Researcher: We need to learn what makes a small binder better against one target, a hotdog-fold thioesterase from Actinomycetes. What are the sequences?

Modeller: The target chain, which may be one domain of the protein, reads: MTEELPVAQSVRTMLEGDRTCELLGIQVEFAKDGQSRATMRVRPDMVNGHAIVHGGLVFSLADTTFACAVNSYGPPVVTASADVTYLRPGSLGDVLVAEAVTRARRGRSLVCDVTVRCGEEIIAEFRGRGAQLKDDRGRPGG
The binder is a 75-residue miniprotein, and its starting sequence reads: MKTPSEALADFLLDLDGLLERYAPDPDTVIRVSIEFDYDRGTARASGSESDGDEAFERAFRLLAEQFERDYAAAN

Modelled complex:
């Protein structure tokens, strides 16, 4: 894997040493210009007794994808709020795809939507509000 | 002593148990919202089940109150 994938430097820096992404197998496919996509395969250790992926892991995938999108502009952004709607359970063996699109930027506030899918089925819809940290122009690492 | 991140992780773990009781019905929609106030070091959580199930609402409120206390105490 090369460092040349379409993942902004600020996001690559943010993800460096992210133990959770490694543990969950979250793969960030791109993160650029306020957009991102990530995937996660649902493993046997991620499901309940009905072979349904834990909702907290779906949240984690969406939150990571949100963070990648809003941090792709360069300046560090923290999560101010998160709203998730669980629409359909994900199942053992599914490959969940999260796609994030920043909808608005005003001042230091950002609003970004994430849709989590398996195939064409929507698993969850997530909206995050980000707050950009002051005086950060995406310098070192971003 | 919990960190803010550990408080959130514990809440999501407890939430998984609640969601499991309601998730099998494809017509059931669960919504969860979390809002962080970094100036005050607090968080609030809310949740709803699409049919307005009072048992869900009560159980969720208990989990949310624990999370809100843990998060505030960590800050």
């Amino acid at each position: 894997m090369t460092e040349e994938l379409p993942v902004a430097q600020s996001v690559r820096t943010m993800l460096e040493g992210d133990r959770t992404c490694e543990l969950l197998g979250i793969q960030v496919e791109f993160a650029k210009d306020g957009q991102s996509r990530a995937t996660m395969r649902v493993r046997p250790d991620m499901v309940n007794g009905h072979a349904i992926v834990h909702g907290g892991l779906v949240f984690s995938l969406a939150d990571t994808t949100f963070a990648c999108a809003v941090n792709s502009y360069g300046p560090p952004v923290v999560t101010a709020s998160a709203d998730v709607t669980y629409l359909r359970p994900g199942s053992l063996g599914d490959v969940l795809v999260a796609e994030a699109v920043t909808r608005a930027r005003r001042g230091r506030s950002l609003v970004c939507d994430v849709t989590v899918r398996c195939g064409e089925e929507i698993i969850a819809e997530f909206r995050g509000r980000g707050a950009q940290l002051k005086d950060d122009r995406g310098r070192p690492g971003g | 002593m919990k960190t803010p991140s550990e408080a959130l992780a514990d809440f999501l773990l407890d939430l998984d148990g609640l969601l499991e009781r309601y998730a099998p019905d494809p017509d059931t929609v669960i919504r969860v919202s979390i809002e962080f106030d970094y100036d005050r070091g607090t968080a609030r959580a809310s949740g709803s089940e699409s049919d307005g199930d009072e048992a869900f609402e009560r159980a969720f409120r208990l989990l949310a109150e624990q999370f809100e206390r843990d998060y505030a105490a960590a800050n």

Researcher: How does that starting design sit?

Modeller: It uses one helix and one strand. On the binder's helix, Leu12 packs against the target's Phe59, Asp16 sits by His54 and its side chain hydrogen-bonds to the backbone of Gly55 and Gly56, Leu19 rests on Tyr86, and Glu20 lies against Asn48 and His50. The binder's strand runs beside a target strand. The backbones of its Ile30, Val32, Ile34 and Phe36 pair with those of the target's Tyr86, Val84, Ala82 and Ala80. Arg31 forms a salt bridge with the target's Asp83, Glu35 lies on Ser81, and just past the strand Tyr38 touches Val78 and Thr79. All of this is modelled: structures, gains, losses and neutral results alike are computed estimates, not measurements.

Researcher: The first round changes the helix residue facing His54: p.Asp16Thr. What happens?

Modeller: The substitution is predicted to be harmful, so the parent sequence stays as it is. Asp16 reaches the backbone of the target's Gly55 and Gly56; Thr16 still packs on His54 but makes neither hydrogen bond. The likely reason is that the shorter, uncharged side chain cannot replace those bonds.

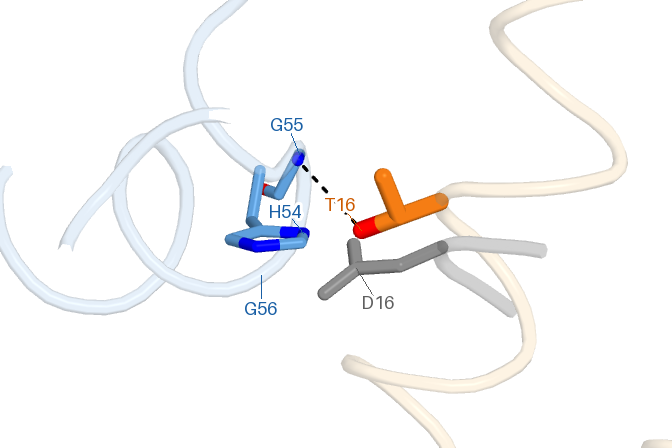
p.Asp16Thr beside the target's His54, Gly55 and Gly56, with the old side chain in gray, the new one in orange and the target's residues in blue. Dashes in these pictures mark polar contacts in a single prediction; a bond that most other predictions lack is treated as absent in the text.

Researcher: The next round pairs p.Leu19Met on the helix with p.Val32Tyr in the middle of the strand. How does the pair fare?

Modeller: The modelled interaction gets stronger, and both substitutions enter the parent sequence. Met19 packs on the target's Tyr86 just as Leu19 does. Val32 offers only its backbone pairing with Val84; Tyr32 keeps that, packs on Phe59, Val84 and Tyr86, and hydrogen-bonds to Tyr86. Ser33 loses a hydrogen bond to Asp83. The larger aromatic side chain probably helps by covering more of the target, but the round doesn't separate the two changes.

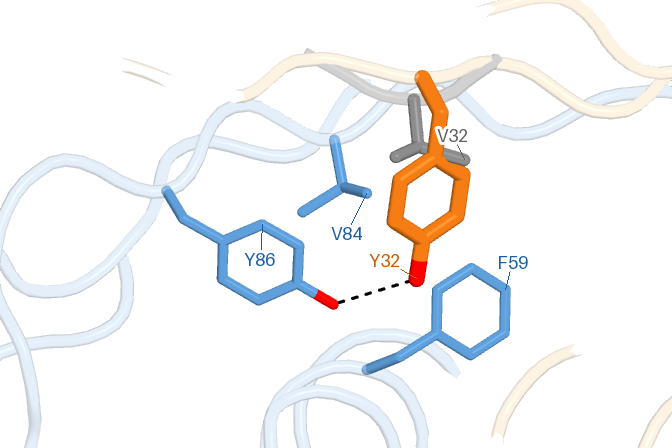
p.Val32Tyr with the target's Phe59, Val84 and Tyr86.

Researcher: Back to position 16, now with Tyr32 in place. What does p.Asp16Gln do?

Modeller: It is much less likely to bind, by the model, and is dropped. Gln16 still packs on the target's His54 and hydrogen-bonds to the backbone of Gly55, but the bond to Gly56 is gone. Losing the negative charge may matter here, since Gln is otherwise a polar side chain of similar character. The contacts alone don't explain so large a drop.

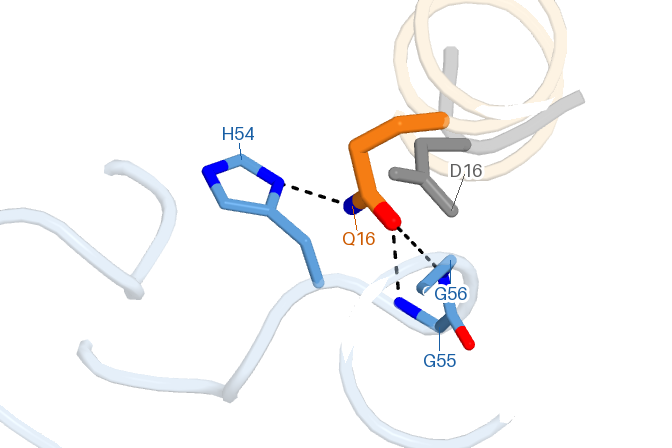
p.Asp16Gln with the target's His54, Gly55 and Gly56.

Researcher: One turn along the helix, Glu20 lies against the target's Asn48. What about p.Glu20Asn?

Modeller: This substitution is predicted to be harmless, with no real change either way, so the parent sequence keeps Glu20. Asn20 still packs on the target's Asn48 and adds a hydrogen bond to it. A plausible reading is that one polar side chain stands in for another beside a polar neighbour.

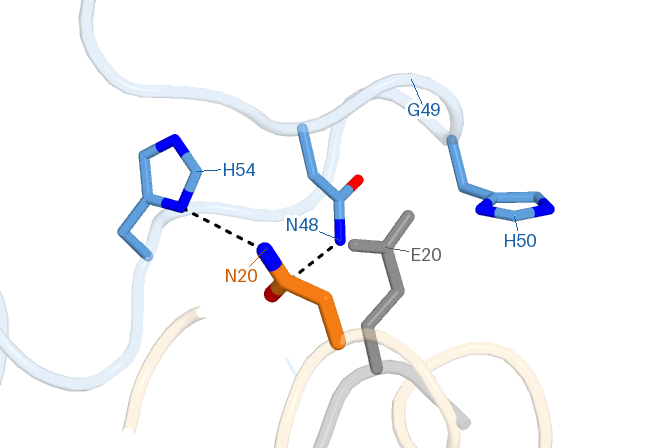
p.Glu20Asn with the target's Asn48, Gly49, His50 and His54.

Researcher: Next come p.Val29Leu, in the loop before the strand, and p.Ile34Asn, within it. What is the result?

Modeller: The pair is predicted to be severely damaging, and neither is kept. In the parent sequence, Val29 packs on the target's Leu87, and the backbone of Ile34 pairs with Ala82. With both changed, the model gives no placement reliable enough to read new contacts from. Asn34 puts a polar group where a greasy one was, which is the likelier problem, though the round can't clear Leu29.

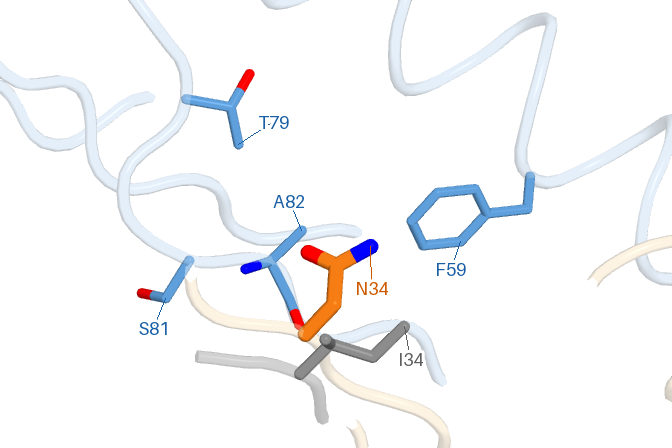
p.Ile34Asn with the target's Phe59, Thr79, Ser81 and Ala82.

Researcher: This round combines p.Leu12Ile on the helix with p.Arg31Tyr on the strand. Does the parent sequence change?

Modeller: No: the double substitution is less likely to bind, by the model. Ile12 packs on the target's Phe59, as Leu12 does, and also meets Gly56. Arg31 has a salt bridge with Asp83, whereas Tyr31 packs on Thr85 instead. Loss of that charge pairing is a reasonable suspect, but the two changes are not tested apart.

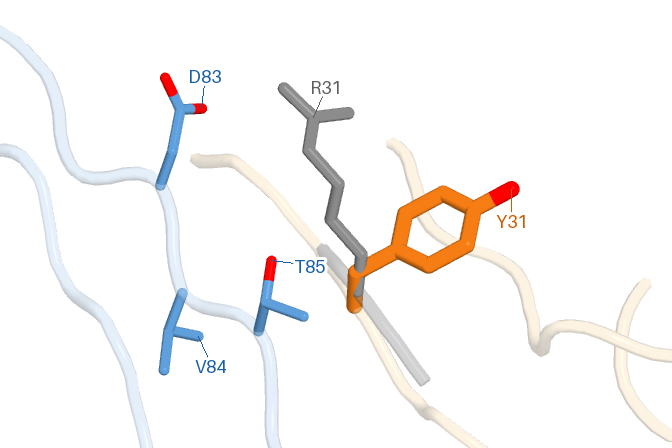
p.Arg31Tyr with the target's Asp83, Val84 and Thr85.

Researcher: Now both recently changed positions move again: p.Met19Ile and p.Tyr32Val, the second restoring the starting residue. What follows?

Modeller: The modelled interaction gets much weaker, so Met19 and Tyr32 stay. Ile19 still packs on the target's Tyr86. Val32 keeps its backbone pairing with Val84 but loses the packing on Phe59, Val84 and Tyr86 and the hydrogen bond to Tyr86; Ser33 regains its bond to Asp83. The missing aromatic ring probably accounts for much of this, although Ile19 may contribute.

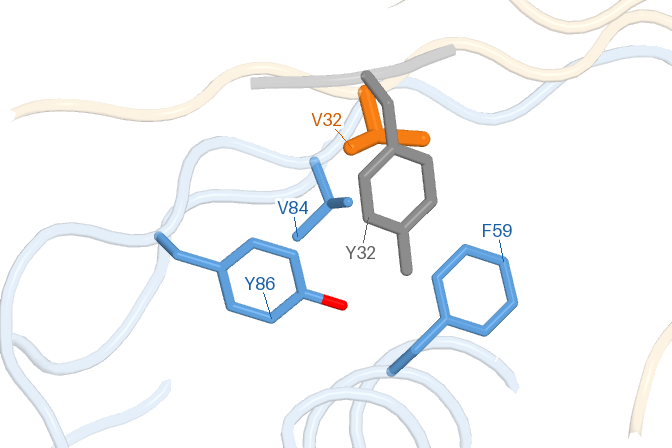
p.Tyr32Val with the target's Phe59, Val84 and Tyr86.

Researcher: Position 20 again, this time with a greasy side chain: p.Glu20Leu?

Modeller: It is predicted to be strongly harmful, and Glu20 remains. Glu20 packs on the target's Asn48; with Leu20, the model no longer commits to a trustworthy arrangement, so no replacement contacts can be described. The probable reason is polarity, as Leu offers nothing to a polar neighbour such as Asn48.

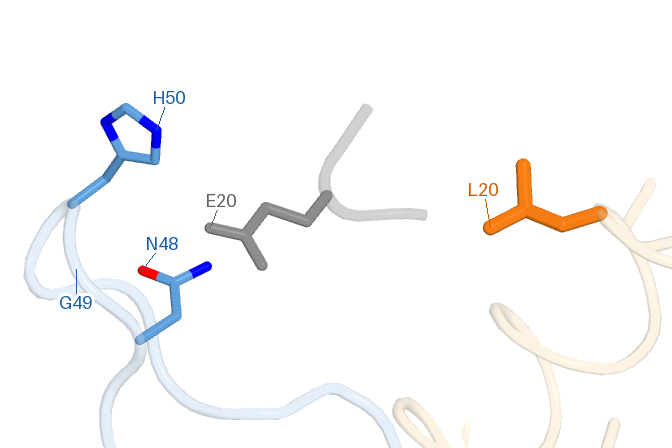
p.Glu20Leu, laid onto the earlier design's pose, with the target's Asn48, Gly49 and His50.

Researcher: At the far end of the strand, p.Glu35Lys and p.Phe36Leu go in together. What do the predictions say?

Modeller: They are far less likely to bind, by the model, and the parent sequence is unchanged. Lys35 still packs on the target's Ser81, but its positive charge now sits close to Arg129, also positive. Leu36 keeps the backbone pairing with Ala80 and some packing there, while losing Phe36's contact with Thr79. Asp16 gains a hydrogen bond to His54, which doesn't rescue the design. Charge repulsion is a likely cause, but the smaller Leu36 can't be ruled out.

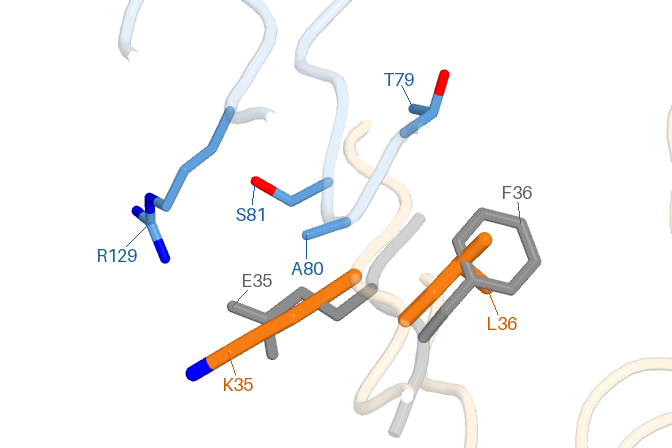
p.Glu35Lys and p.Phe36Leu with the target's Thr79, Ala80, Ser81 and Arg129.

Researcher: This round takes p.Leu12His on the helix and p.Ile30Val at the start of the strand. Any effect?

Modeller: The pair is predicted to be tolerated, with the outcome about level, and it is not carried forward. His12 packs on the target's Phe59 and also touches Gly56. Val30 keeps its backbone pairing with Tyr86 and packs on it too. Asp16 gains a hydrogen bond to His54, while Tyr32 loses its packing on Phe59. The small gains and losses may simply offset each other.

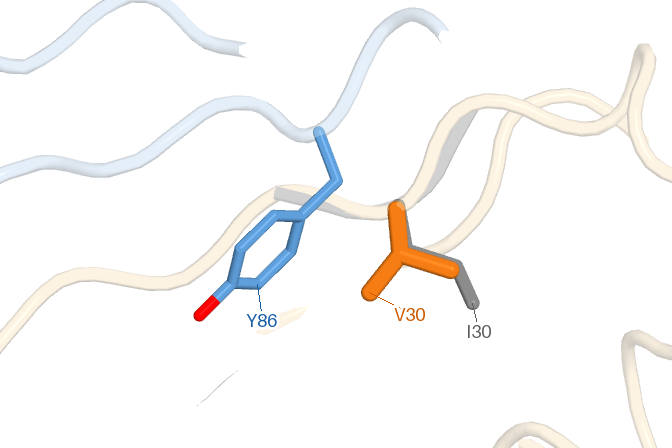
p.Ile30Val with the target's Tyr86.

Researcher: Two acidic helix residues change at once: p.Asp16Glu, which keeps the charge, and p.Glu20Ala, which removes one. How does that score against the parent sequence?

Modeller: It is predicted to be damaging, and both original residues stay. Glu16 does well on paper: it hydrogen-bonds to the backbone of the target's Gly55 and Gly56, as Asp16 does, and also to His54. Ala20, by contrast, hardly meets Asn48. The loss of a polar side chain at 20 is therefore the more visible fault, though the longer Glu16 may still carry some of the blame.

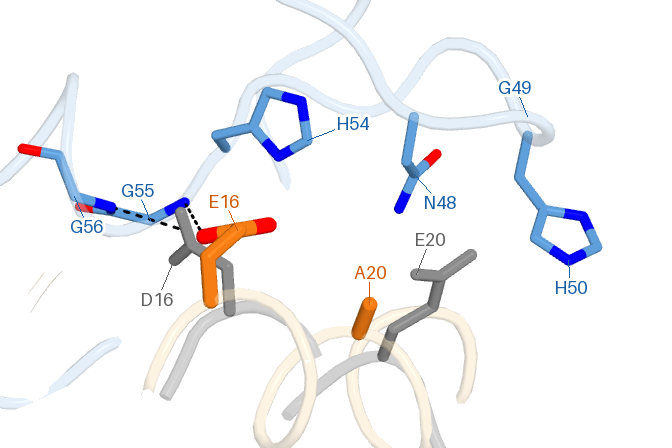
p.Asp16Glu and p.Glu20Ala with the target's Asn48, Gly49, His50, His54, Gly55 and Gly56.

Researcher: Next, p.Ile34Val in the strand and p.Tyr38Ser just after it. What comes out?

Modeller: The modelled interaction gets far weaker, and nothing is carried forward. In the parent sequence, Ile34's backbone pairs with the target's Ala82, while Tyr38 packs on Val78 and Thr79 and its side chain hydrogen-bonds to the backbone of Thr79. The altered design has no dependable modelled placement. Both new side chains are smaller, so lost bulk is a fair guess, but which one matters more is open.

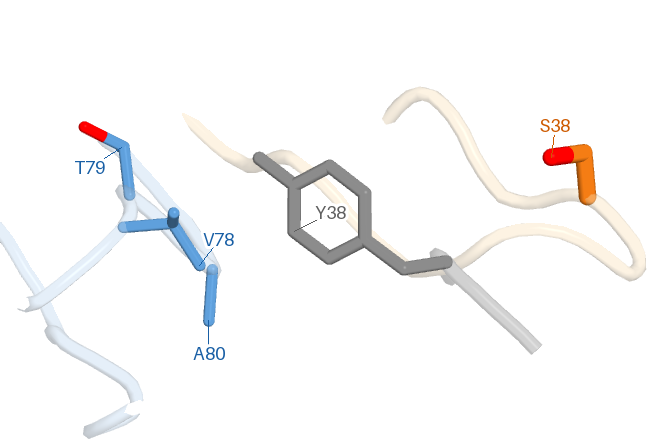
p.Tyr38Ser, laid onto the earlier design's pose, with the target's Val78, Thr79 and Ala80.

Researcher: The same end of the strand is tried with p.Phe36Tyr and p.Tyr38Leu. What now?

Modeller: Together they are predicted to be advantageous, and both join the parent sequence. Tyr36 repeats what Phe36 does, packing on the target's Thr79 and Ala80 and pairing with Ala80 through its backbone. Leu38 gives up the hydrogen bond to Thr79 and only grazes Val78, Thr79 and Ala131. These contacts don't explain the gain, and the round doesn't say which substitution earns it.

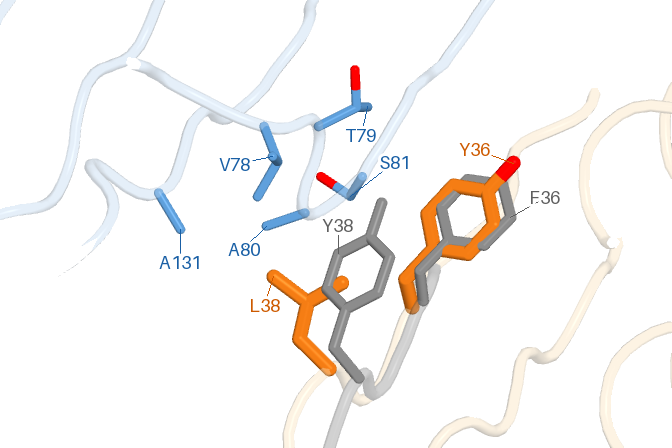
p.Phe36Tyr and p.Tyr38Leu with the target's Val78, Thr79, Ala80, Ser81 and Ala131.

Researcher: From that new parent sequence, the round tests p.Asp16His with p.Tyr32Ala. Where does it land?

Modeller: It is much less likely to bind, by the model, so both are rejected. His16 hydrogen-bonds to the target's His54 and to the backbone of Gly55, but no longer to Gly56. Ala32 retains only the backbone pairing with Val84, losing all side-chain contact with Phe59, Val84 and Tyr86. Ser33 gains a bond to Asp83. The tiny Ala32 likely leaves greasy surface uncovered, though His16 may add to the loss.

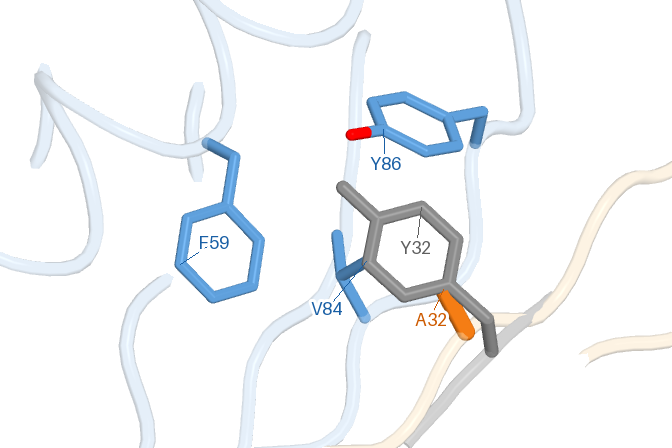
p.Tyr32Ala with the target's Phe59, Val84 and Tyr86.

Researcher: What if position 32 carries a charge? The round is p.Tyr32Glu, alongside p.Tyr36Phe, which restores the starting residue at 36.

Modeller: That combination is predicted to be highly damaging, and the parent sequence holds. Glu32 still pairs with the target's Val84, packs on it and hydrogen-bonds to Tyr86, but it loses Phe59 and the packing on Tyr86. Phe36 makes the same contacts as Tyr36. A charged side chain among greasy neighbours is the likely trouble, with the share due to Phe36 unresolved.

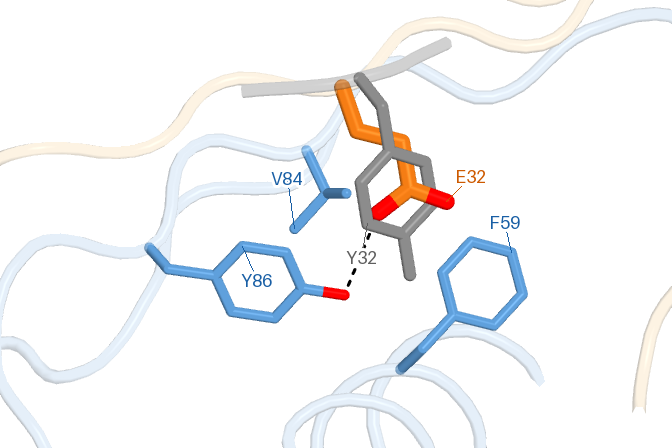
p.Tyr32Glu with the target's Phe59, Val84 and Tyr86.

Researcher: A single substitution on the helix now: p.Met19Gln?

Modeller: It is predicted to be very harmful, and Met19 stays. Met19 packs on the target's Gly55 and Tyr86, whereas Gln19 just brushes Ile52 and Pro89. The whole modelled pose shifts: the backbone pairings of Ile30 with Tyr86 and of Tyr32 with Val84 disappear, and new contacts, such as Leu8 on Phe59, don't make up for them. A polar side chain probably suits this greasy contact poorly.

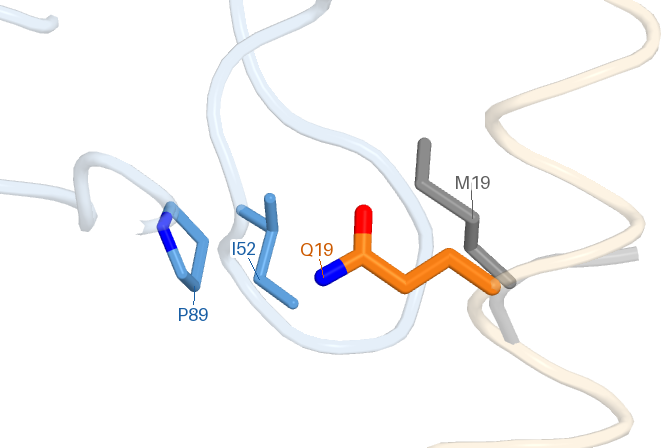
p.Met19Gln with the target's Ile52 and Pro89, the old binder laid onto the new pose.

Researcher: This round joins p.Glu20Ser on the helix to p.Arg31Val on the strand. Is either kept?

Modeller: Neither is, because the modelled interaction gets drastically weaker. Glu20 packs on the target's Asn48; Arg31 holds its salt bridge with Asp83 and packs on Thr85. With the pair in place, the model offers no believable pose to inspect. Val31 cannot pair with a negative charge, which is a sensible suspicion, but Ser20 changes at the same time.

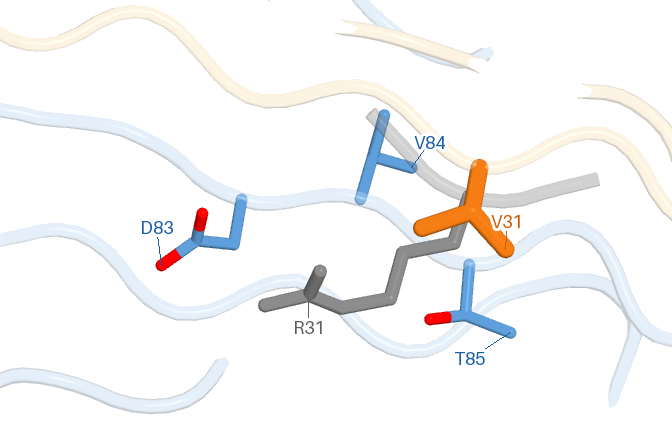
p.Arg31Val with the target's Asp83, Val84 and Thr85.

Researcher: Two neighbours on the strand change: p.Arg31Tyr and p.Tyr32Leu. What is the verdict?

Modeller: They are predicted to be severely harmful, and the parent sequence survives intact. Tyr31 loses the salt bridge with the target's Asp83 and makes only marginal contact with Val84 and Thr85. Leu32 keeps its backbone pairing with Val84 and its packing on Phe59 and Val84, but not its contacts with Tyr86. Losing a charge pair and an aromatic ring together probably costs more than the few new helix contacts return.

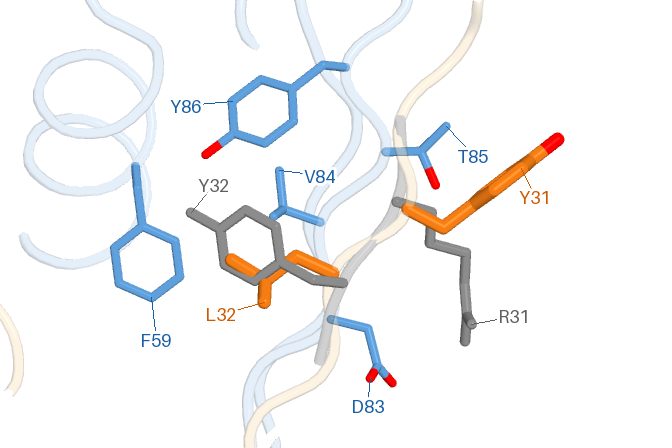
p.Arg31Tyr and p.Tyr32Leu with the target's Phe59, Asp83, Val84, Thr85 and Tyr86.

Researcher: Position 32 alone, then: p.Tyr32Phe, which keeps the ring and removes the hydroxyl. What does that do?

Modeller: It is more likely to bind, by the model, and Phe32 enters the parent sequence. It packs on the target's Phe59, Val84 and Tyr86 and keeps the backbone pairing with Val84; only the hydrogen bond to Tyr86 goes. Leu12 also picks up contact with Gly56. The likely reason is that a purely greasy ring suits these neighbours better than one with a polar group.

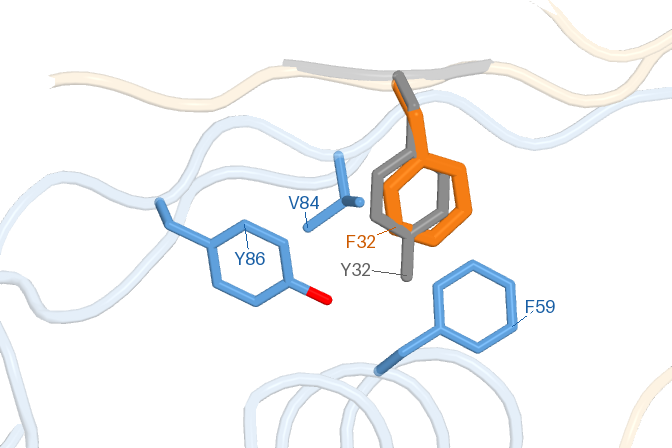
p.Tyr32Phe with the target's Phe59, Val84 and Tyr86.

Researcher: Which design stands as the best overall?

Modeller: That last one. It differs from the start by p.Leu19Met, p.Val32Phe, p.Phe36Tyr and p.Tyr38Leu, and it is much more likely to bind than the starting design, by the model. Whether it really binds is unknown.
The final sequence reads: MKTPSEALADFLLDLDGLMERYAPDPDTVIRFSIEYDLDRGTARASGSESDGDEAFERAFRLLAEQFERDYAAAN

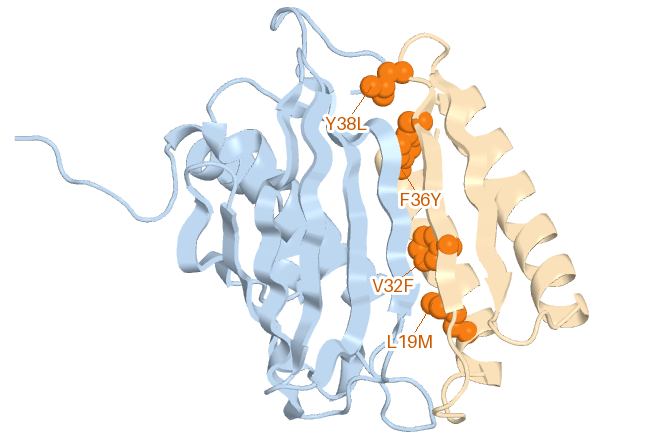
The whole final complex, target in pale blue and binder in pale orange, with the side chains that differ from the start shown as orange spheres.

Researcher: So what does this target want from a binder?

Modeller: The predictions favor a flat aromatic side chain at position 32, over the target's Phe59, Val84 and Tyr86. Phe beats Tyr in a direct comparison, while Val, Ala, Glu and Leu all appear in losing pairs. Position 19 wants a greasy side chain against Tyr86: Gln alone fails badly, and Met has not been compared with Leu by itself.

Researcher: And the polar positions?

Modeller: Keep Asp16, which reaches the backbone of Gly55 and Gly56. Thr and Gln each lose on their own; Glu and His lose only in company, so their verdicts are less certain. At 20, beside Asn48, a polar side chain is favored: Asn matches Glu, and Leu is strongly disfavored. Arg31 deserves keeping for its salt bridge with Asp83, and Glu35 for its pairing with Arg129, though every test of those two came with a second change.

Researcher: What about the rest of the strand?

Modeller: Keep Ile34, with the caution that Asn and Val there were both tested alongside other changes. An aromatic side chain at 36, on Thr79 and Ala80, is the safer choice, and Leu38 is acceptable with Tyr36. Positions 12 and 30 look more forgiving, since His12 with Val30 changes little. Above all, the predictions advise against putting polar or charged groups at 19 or 32, a greasy one at 20, or a positive charge near Arg129.